# Fitting a minibinder to a strand edge on a Paracoccaceae toxin

The site on this Paracoccaceae toxin poses a mixed chemical problem. An exposed strand offers backbone hydrogen bonds, the hydrophobic patch beside it needs covering, and the surrounding acidic side chains need water or polar partners.

Target sequence: MTKTIKWNAEKEKQLEEDTTRSHVSFPDCVIAIEEGRVLNNLAHPTRENQRILILNIEDYAYVVPYVLEEDGSWFLKTVFPSRKHTALYLTREKP

Starting binder, 94 residues: QKESYEYAVQLPRGREPSPDGRIERRSIRLTKFKNGKPIRDASFTLEIERDESGAALRRNRERAARALRRAAAVDPLIYRILARLALRLIERAQ

Structure prediction before any mutation:
């Protein structure tokens, strides 16, 4: 049915106010997920209950650690751009 | 302990075209939680009109802005999130 995506309100505000890292925040992740722009979905390397989404947002790769909750919701922890994953999954780089 | 606020957004999979196929509707439901309990719930339907070739019309931004102003009047705390979601959906449609 419908996917539920959740996030912390204070973290969202922090991401939106931090213009030095990215113009991307959690709503952008929701759109990418809904449109199937998921480059990969991996187990988190160090946290047992977390996973990592790699999303294509405007032809750049973003890393989104998240928790899969018992009710099936995806609780997004943060989002940040990745030059490494952009090079790995996408042929175009931002200037 | 500090108060914790969260948002939950629900989007239906795929698109919901109008009966005549000219207008695509995307429903957005946003819920705000305080310490795990829902305290605000808002819905917004974005309408994307396309011309005969399937290209999204320029007036879609203005249509979204009008709907967002209505939503902001009802619950201004979620306006920022709805506006960003609506803008990205319109940009994606073009």
């Amino acid at each position: 049915m419908t996917k539920t995506i959740k996030w912390n309100a204070e973290k969202e505000k922090q991401l939106e106010e931090d213009t030095t890292r990215s113009h991307v925040s959690f709503p952008d992740c929701v759109i990418a997920i809904e449109e199937g722009r998921v480059l990969n979905n991996l187990a988190h390397p160090t946290r047992e209950n977390q996973r990592i989404l790699i999303l294509n947002i405007e032809d750049y790769a973003y890393v989104v650690p998240y928790v899969l909750e018992e009710d099936g919701s995806w609780f997004l922890k943060t989002v940040f751009p990745s030059r490494k994953h952009t090079a790995l999954y996408l042929t175009r780089e931002k200037p | 302990q500090k108060e914790s606020y969260e948002y939950a957004v629900q989007l239906p999979r795929g698109r919901e075209p109008s009966p005549d196929g000219r207008i695509e509707r995307r429903s957005i439901r946003l819920t705000k939680f305080k310490n795990g309990k829902p305290i605000r719930d808002a819905s917004f339907t974005l309408e994307i009109e396309r011309d005969e070739s399937g290209a999204a019309l320029r007036r879609n931004r203005e249509r979204a802005a009008r709907a967002l102003r209505r939503a902001a009047a009802v619950d201004p705390l979620i306006y920022r999130i709805l506006a960003r979601l609506a803008l990205r959906l319109i940009e994606r449609a073009q």

The binder pairs its first strand with target residues Ile5 to Ala9 and lays its second helix across the target's Pro27, Val30 and Ile31. All structures and binding effects here are inferred by computation, and none is an experimental observation. Each step modifies the current lead, the best design so far, and is compared with it.

## 1. Tyr5Ser/Pro12Glu/Arg84Lys

Together these replacements are predicted to be neutral. Ser5 keeps the backbone hydrogen bond to target Ala9, and the binder's new Glu12 hydrogen-bonds to target Thr2. Lys84 preserves arginine's contact with target Pro27 and salt bridge to Asp28, adding a hydrogen bond to Ser25. The starting design remains the current lead.

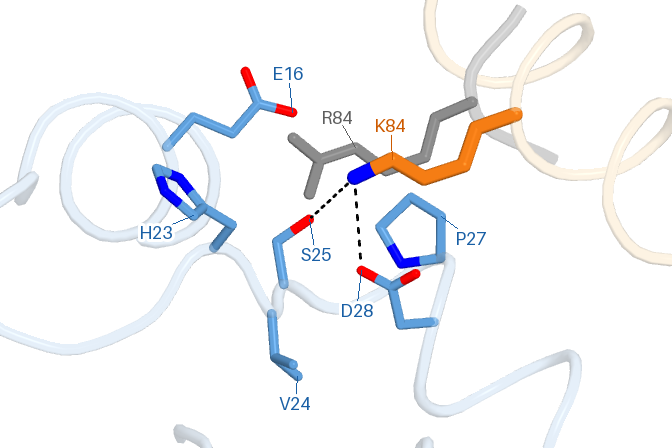
Arg84Lys near target Ser25, Pro27 and Asp28, with the old side chain gray, the new one orange and target residues blue. In every panel, a dashed line is a polar contact in that particular model; some don't hold up in repeat predictions, and the text doesn't count them.

## 2. Glu6Ser

This replacement is expected to help, and it is carried forward. Glutamate on the binder's first strand lies against target Trp7 and Phe75, whereas serine touches only Phe75. The benefit may come from removing a charge that is costly to shield from water beside aromatic rings.

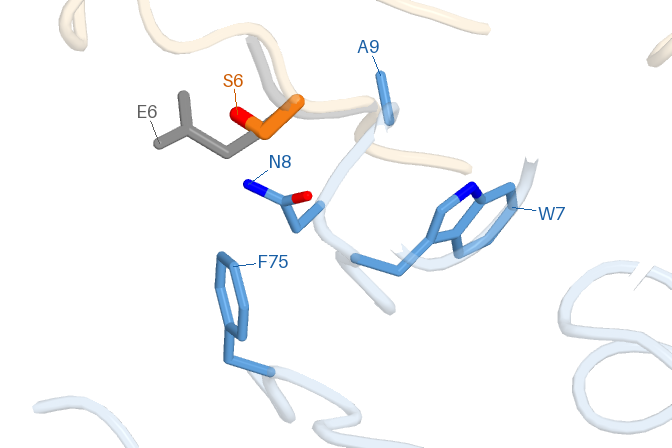
Glu6Ser with target Trp7 and Phe75.

## 3. Arg84Asn

Computed binding holds level, so arginine stays. In the current lead, this helix residue forms salt bridges with target Glu16 and Asp28 and a hydrogen bond to the His23 backbone. Asparagine retains only the contact with target Pro27, suggesting that those polar links gain little over interactions with water.

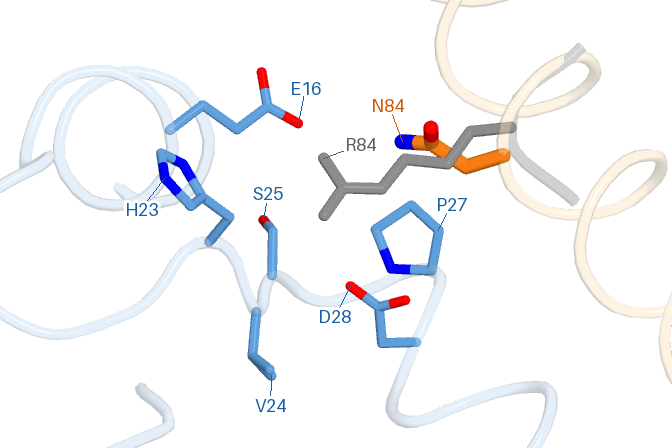
Arg84Asn with target Glu16, His23, Pro27 and Asp28.

## 4. Ser4Ala/Ser6Pro/Arg84Val

Predicted affinity falls sharply, and the set is dropped. Ala4 loses a faint contact with target Asn8, Pro6 leaves target Phe75, and Val84 keeps only target Pro27. Binder Gln10 and Arg88 also lose contacts with target Thr4 and Glu58, respectively. Proline, which lacks an amide hydrogen and can distort a strand, is a plausible culprit, though its effect is not isolated.

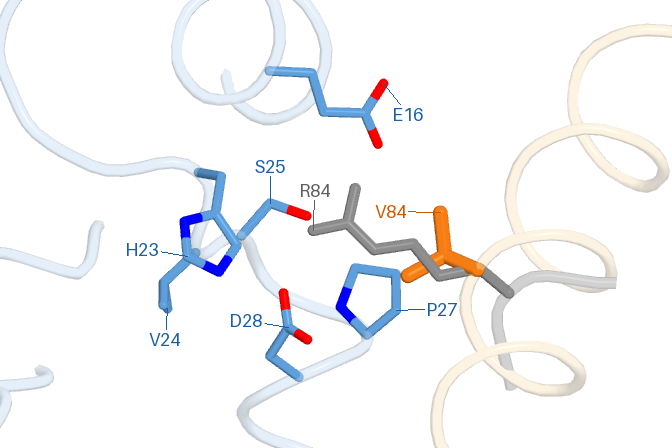
Arg84Val with target Glu16, Pro27 and Asp28.

## 5. Tyr7Phe

The predicted effect is positive, and Phe7 joins the current lead. Like tyrosine, it pairs with the backbone of target Trp7 and rests against Trp7 and Ala9. Binder Val9 gains contact with target Ile5 and Val30, and binder Ile81 with target Glu12. Losing the hydroxyl may let this largely nonpolar region settle more closely.

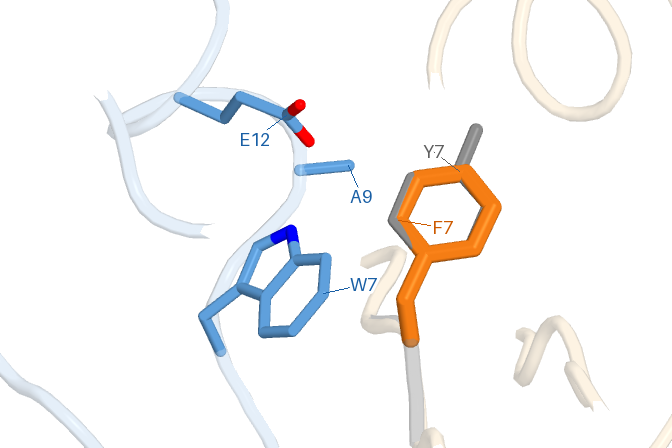
Tyr7Phe with target Trp7, Ala9 and Glu12.

## 6. Val9Ala

Predicted affinity is essentially unchanged, and valine is retained. Alanine gives up side-chain contact with target Ile5 but keeps the backbone bond to it and still touches Trp7 and Val30. Binder Leu30 now reaches target Trp7, perhaps compensating for the lost bulk.

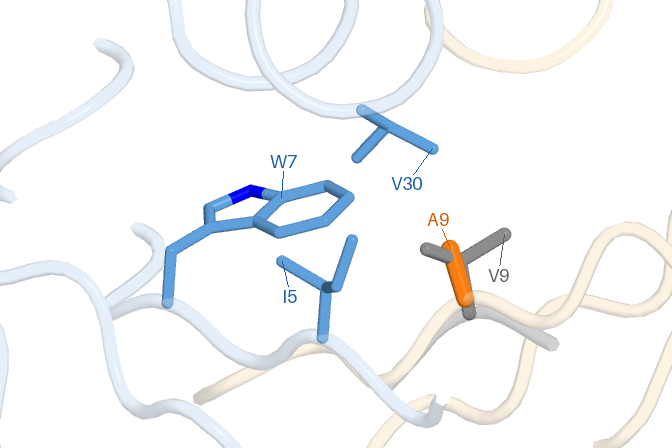
Val9Ala with target Ile5, Trp7 and Val30.

## 7. Ala8Glu

This replacement is predicted to be neutral and is not adopted. Alanine on the pairing strand touches target Lys6, and glutamate extends to Thr4 as well. Despite the opposite charges, no salt bridge with Lys6 appears.

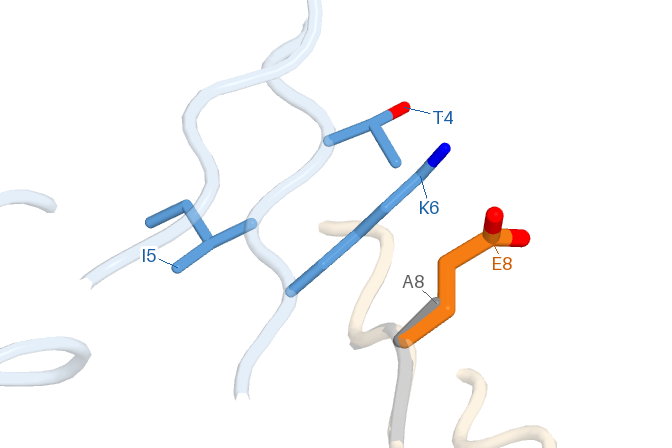
Ala8Glu with target Thr4 and Lys6.

## 8. Arg88Lys

Computed binding stays about the same, leaving Arg88 in place. Lysine reproduces its salt bridges to target Asp28 and Glu58 and its contact with Ile31. Either long, positively charged side chain seems to suit this helix position.

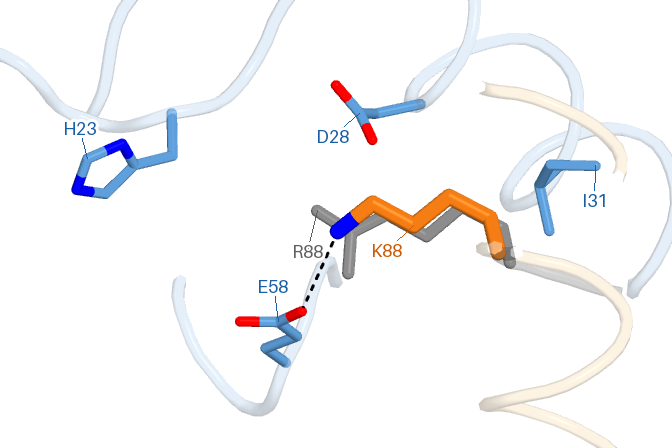
Arg88Lys with target Asp28, Ile31 and Glu58.

## 9. Ala65Phe

The predicted effect is negligible, and the current lead stands. Position 65 lies on the binder's first helix, where neither residue makes steady contact with the target, so the added ring buries no target surface.

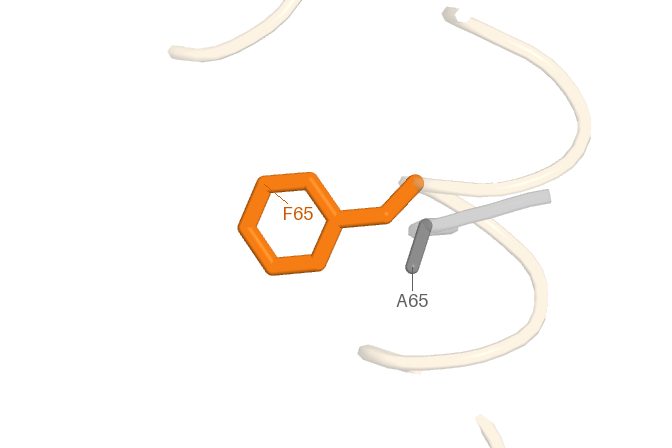
Ala65Phe, with no target residue close enough to draw.

## 10. Ser4Thr

Threonine is expected neither to help nor to hurt, and serine stays. Both residues merely graze target Asn8 from the loop preceding the binder's first strand, leaving the extra methyl group little to do.

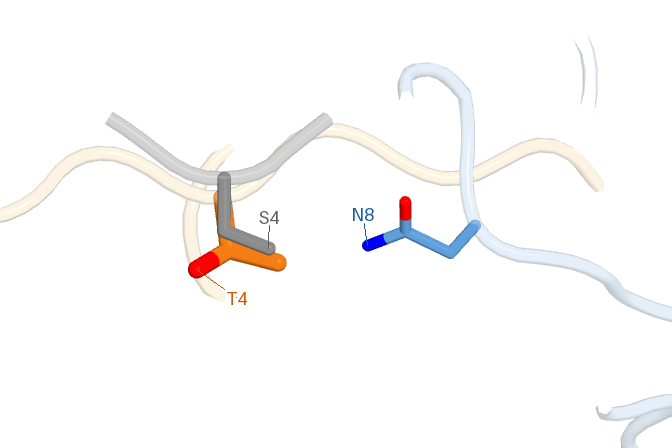
Ser4Thr beside target Asn8.

## 11. Phe7Leu

Computed binding goes down, so Phe7 is kept. The binder adopts a different pose, in which Leu7 contacts target Pro27 and Val30 and loses both its packing and its backbone pairing with Trp7. Leucine's shape or more modest strand preference may anchor the pairing poorly. Hydrophobicity alone appears insufficient.

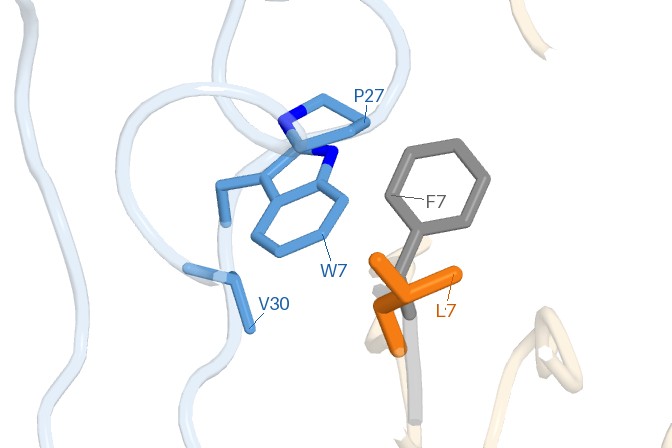
Phe7Leu with target Trp7, Pro27 and Val30, the old binder superimposed on the new pose.

## 12. Leu11Val/Gly14Asp/Arg84Lys

Predicted affinity barely moves, and none of these is retained. In the loop after the first strand, Val11 only brushes target Glu34, which leucine packs against, and Asp14 has no steady contact. Lys84 loses arginine's salt bridges but keeps target Pro27 and hydrogen-bonds to Ser25. Binder Pro12 gains contact with target Thr2, possibly offsetting the losses.

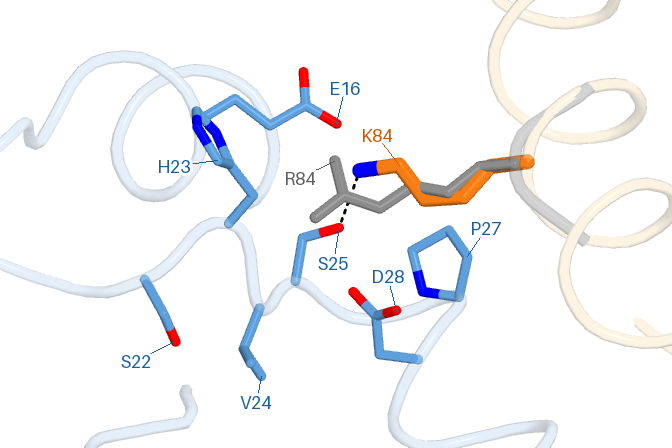
Arg84Lys with target Glu16, Ser25, Pro27 and Asp28.

## 13. Gly14Arg

The replacement is predicted to be neutral, and glycine remains. Glycine in this loop lies just within reach of target Glu34, yet arginine finds no steady partner. Placing a positive charge near an acidic residue does not ensure a salt bridge.

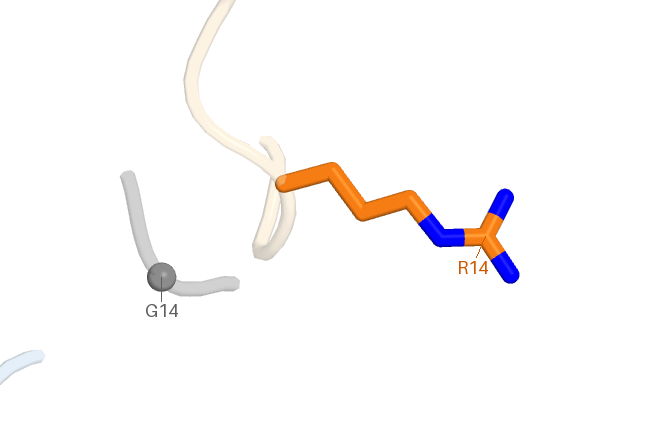
Gly14Arg, with the old binder superimposed on the new pose and no target residue close enough to draw.

## 14. Ala8Gln/Gln10Ser/Arg92Gln

Computed binding is little changed, as is the case for keeping the current lead. Gln8 adds contact with target Thr4, while Ser10 loses glutamine's hydrogen bond to that residue. Gln92 gives up a salt bridge to target Glu35 but trades like-charge proximity to Arg37 for a hydrogen bond. Binder Arg26 now pairs with Glu35, so gains and losses may cancel.

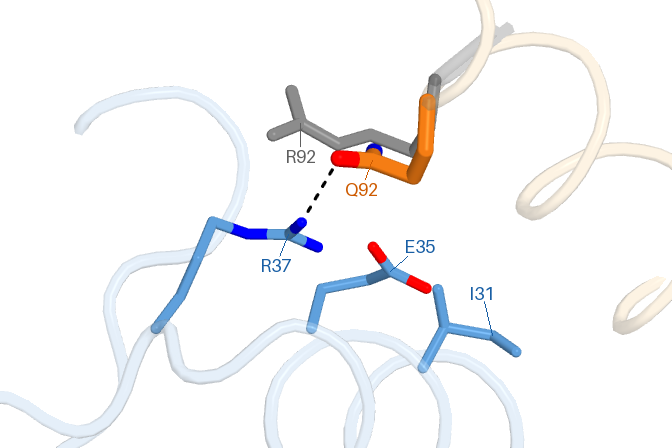
Arg92Gln with target Glu35 and Arg37.

## 15. Arg84Thr

The predicted effect is again about nil, and arginine is kept. Threonine, like asparagine, retains target Pro27 while losing the links to Glu16, Asp28 and His23. Positive charge looks optional here.

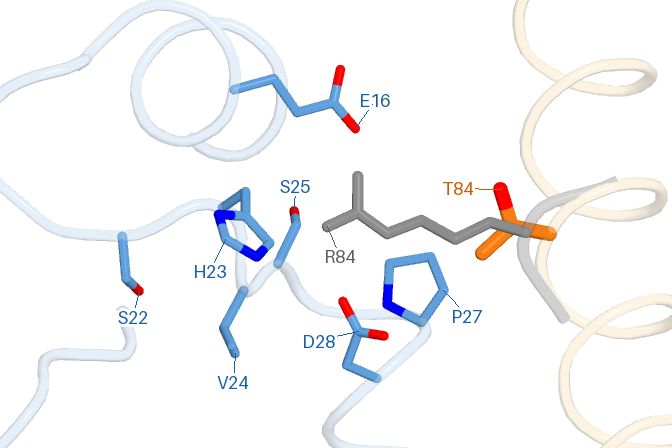
Arg84Thr with target Glu16, His23, Pro27 and Asp28.

## 16. Phe7Val/Val9Ala/Leu77Gln

Predicted affinity rises, and this design becomes the current lead. Binder Val7 stops touching target Ala9 but keeps its backbone bond and packing with Trp7, perhaps helped by valine's strong strand preference. Binder Ala9 still pairs with target Ile5 and touches Trp7.

On the second helix, Leu77 has no steady target contact, whereas Gln77 hydrogen-bonds to target Glu12 and the backbone of target Ala9. These bonds are a plausible source of the gain, since Val9Ala alone is predicted to be neutral, but the contributions cannot be separated.

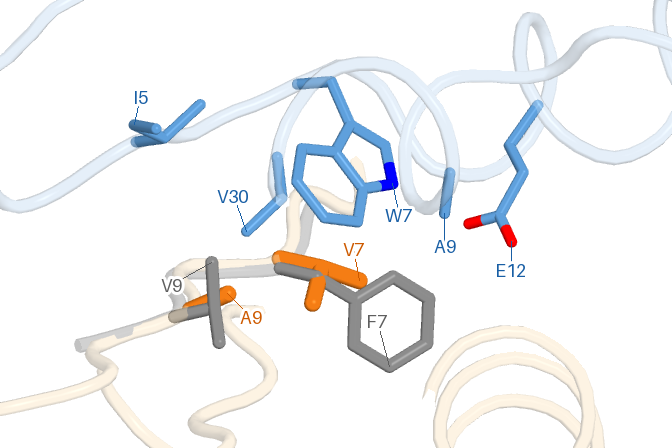
Phe7Val and Val9Ala with target Ile5, Trp7, Ala9 and Val30.

## 17. Ala8Glu

This time the replacement is predicted to be strongly deleterious, and alanine stays. Glu8 leaves target Lys6 for Thr2 and Thr4. Binder Gln10 loses target Thr2, and binder Arg84 no longer packs against target Glu16. The contrast with step 7 suggests that the smaller residues now flanking position 8 hold the strand less firmly, although the contacts do not establish this.

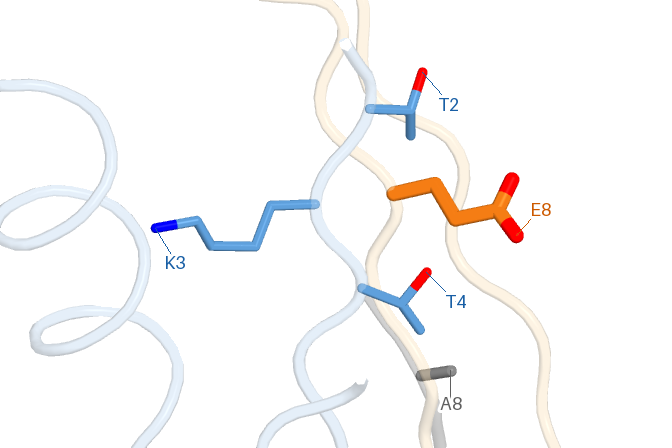
Ala8Glu with target Thr2, Lys3 and Thr4, the old binder superimposed on the new pose.

## What this target wants

The best design comes from step 16 and differs from the start by Glu6Ser/Tyr7Val/Val9Ala/Leu77Gln. Its computed binding is far better, and its interface is predicted with confidence.

Final sequence: QKESYSVAAQLPRGREPSPDGRIERRSIRLTKFKNGKPIRDASFTLEIERDESGAALRRNRERAARALRRAAAVDPQIYRILARLALRLIERAQ

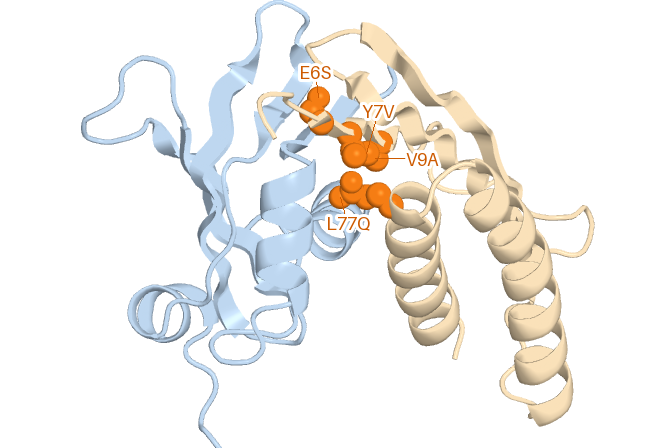
The final complex, with the target pale blue, the binder pale orange and side chains that differ from the start as orange spheres.

The predictions favor an intact strand pairing binder positions 5, 7 and 9 with target Ala9, Trp7 and Ile5, respectively. They prefer small, uncharged serine to glutamate at position 6, and a nonpolar residue that preserves the pairing at 7: phenylalanine, or valine alongside binder Ala9 and Gln77. Alanine is the safest choice at 8.

On the helix, the favored design has Gln77 hydrogen-bonding to the target, while Ile81, Leu85 and Leu89, never varied here, cover the hydrophobic patch. Arginine or lysine suits position 88 opposite target Asp28 and Glu58, and position 84 tolerates neutral polar residues. Replacements at peripheral positions 4, 14 and 65 offer no predicted gain.

The predictions argue against leucine at 7, glutamate at 8 in the final design and, less certainly, proline within the pairing strand. A replacement tolerated in one design needs checking again once its neighbors change.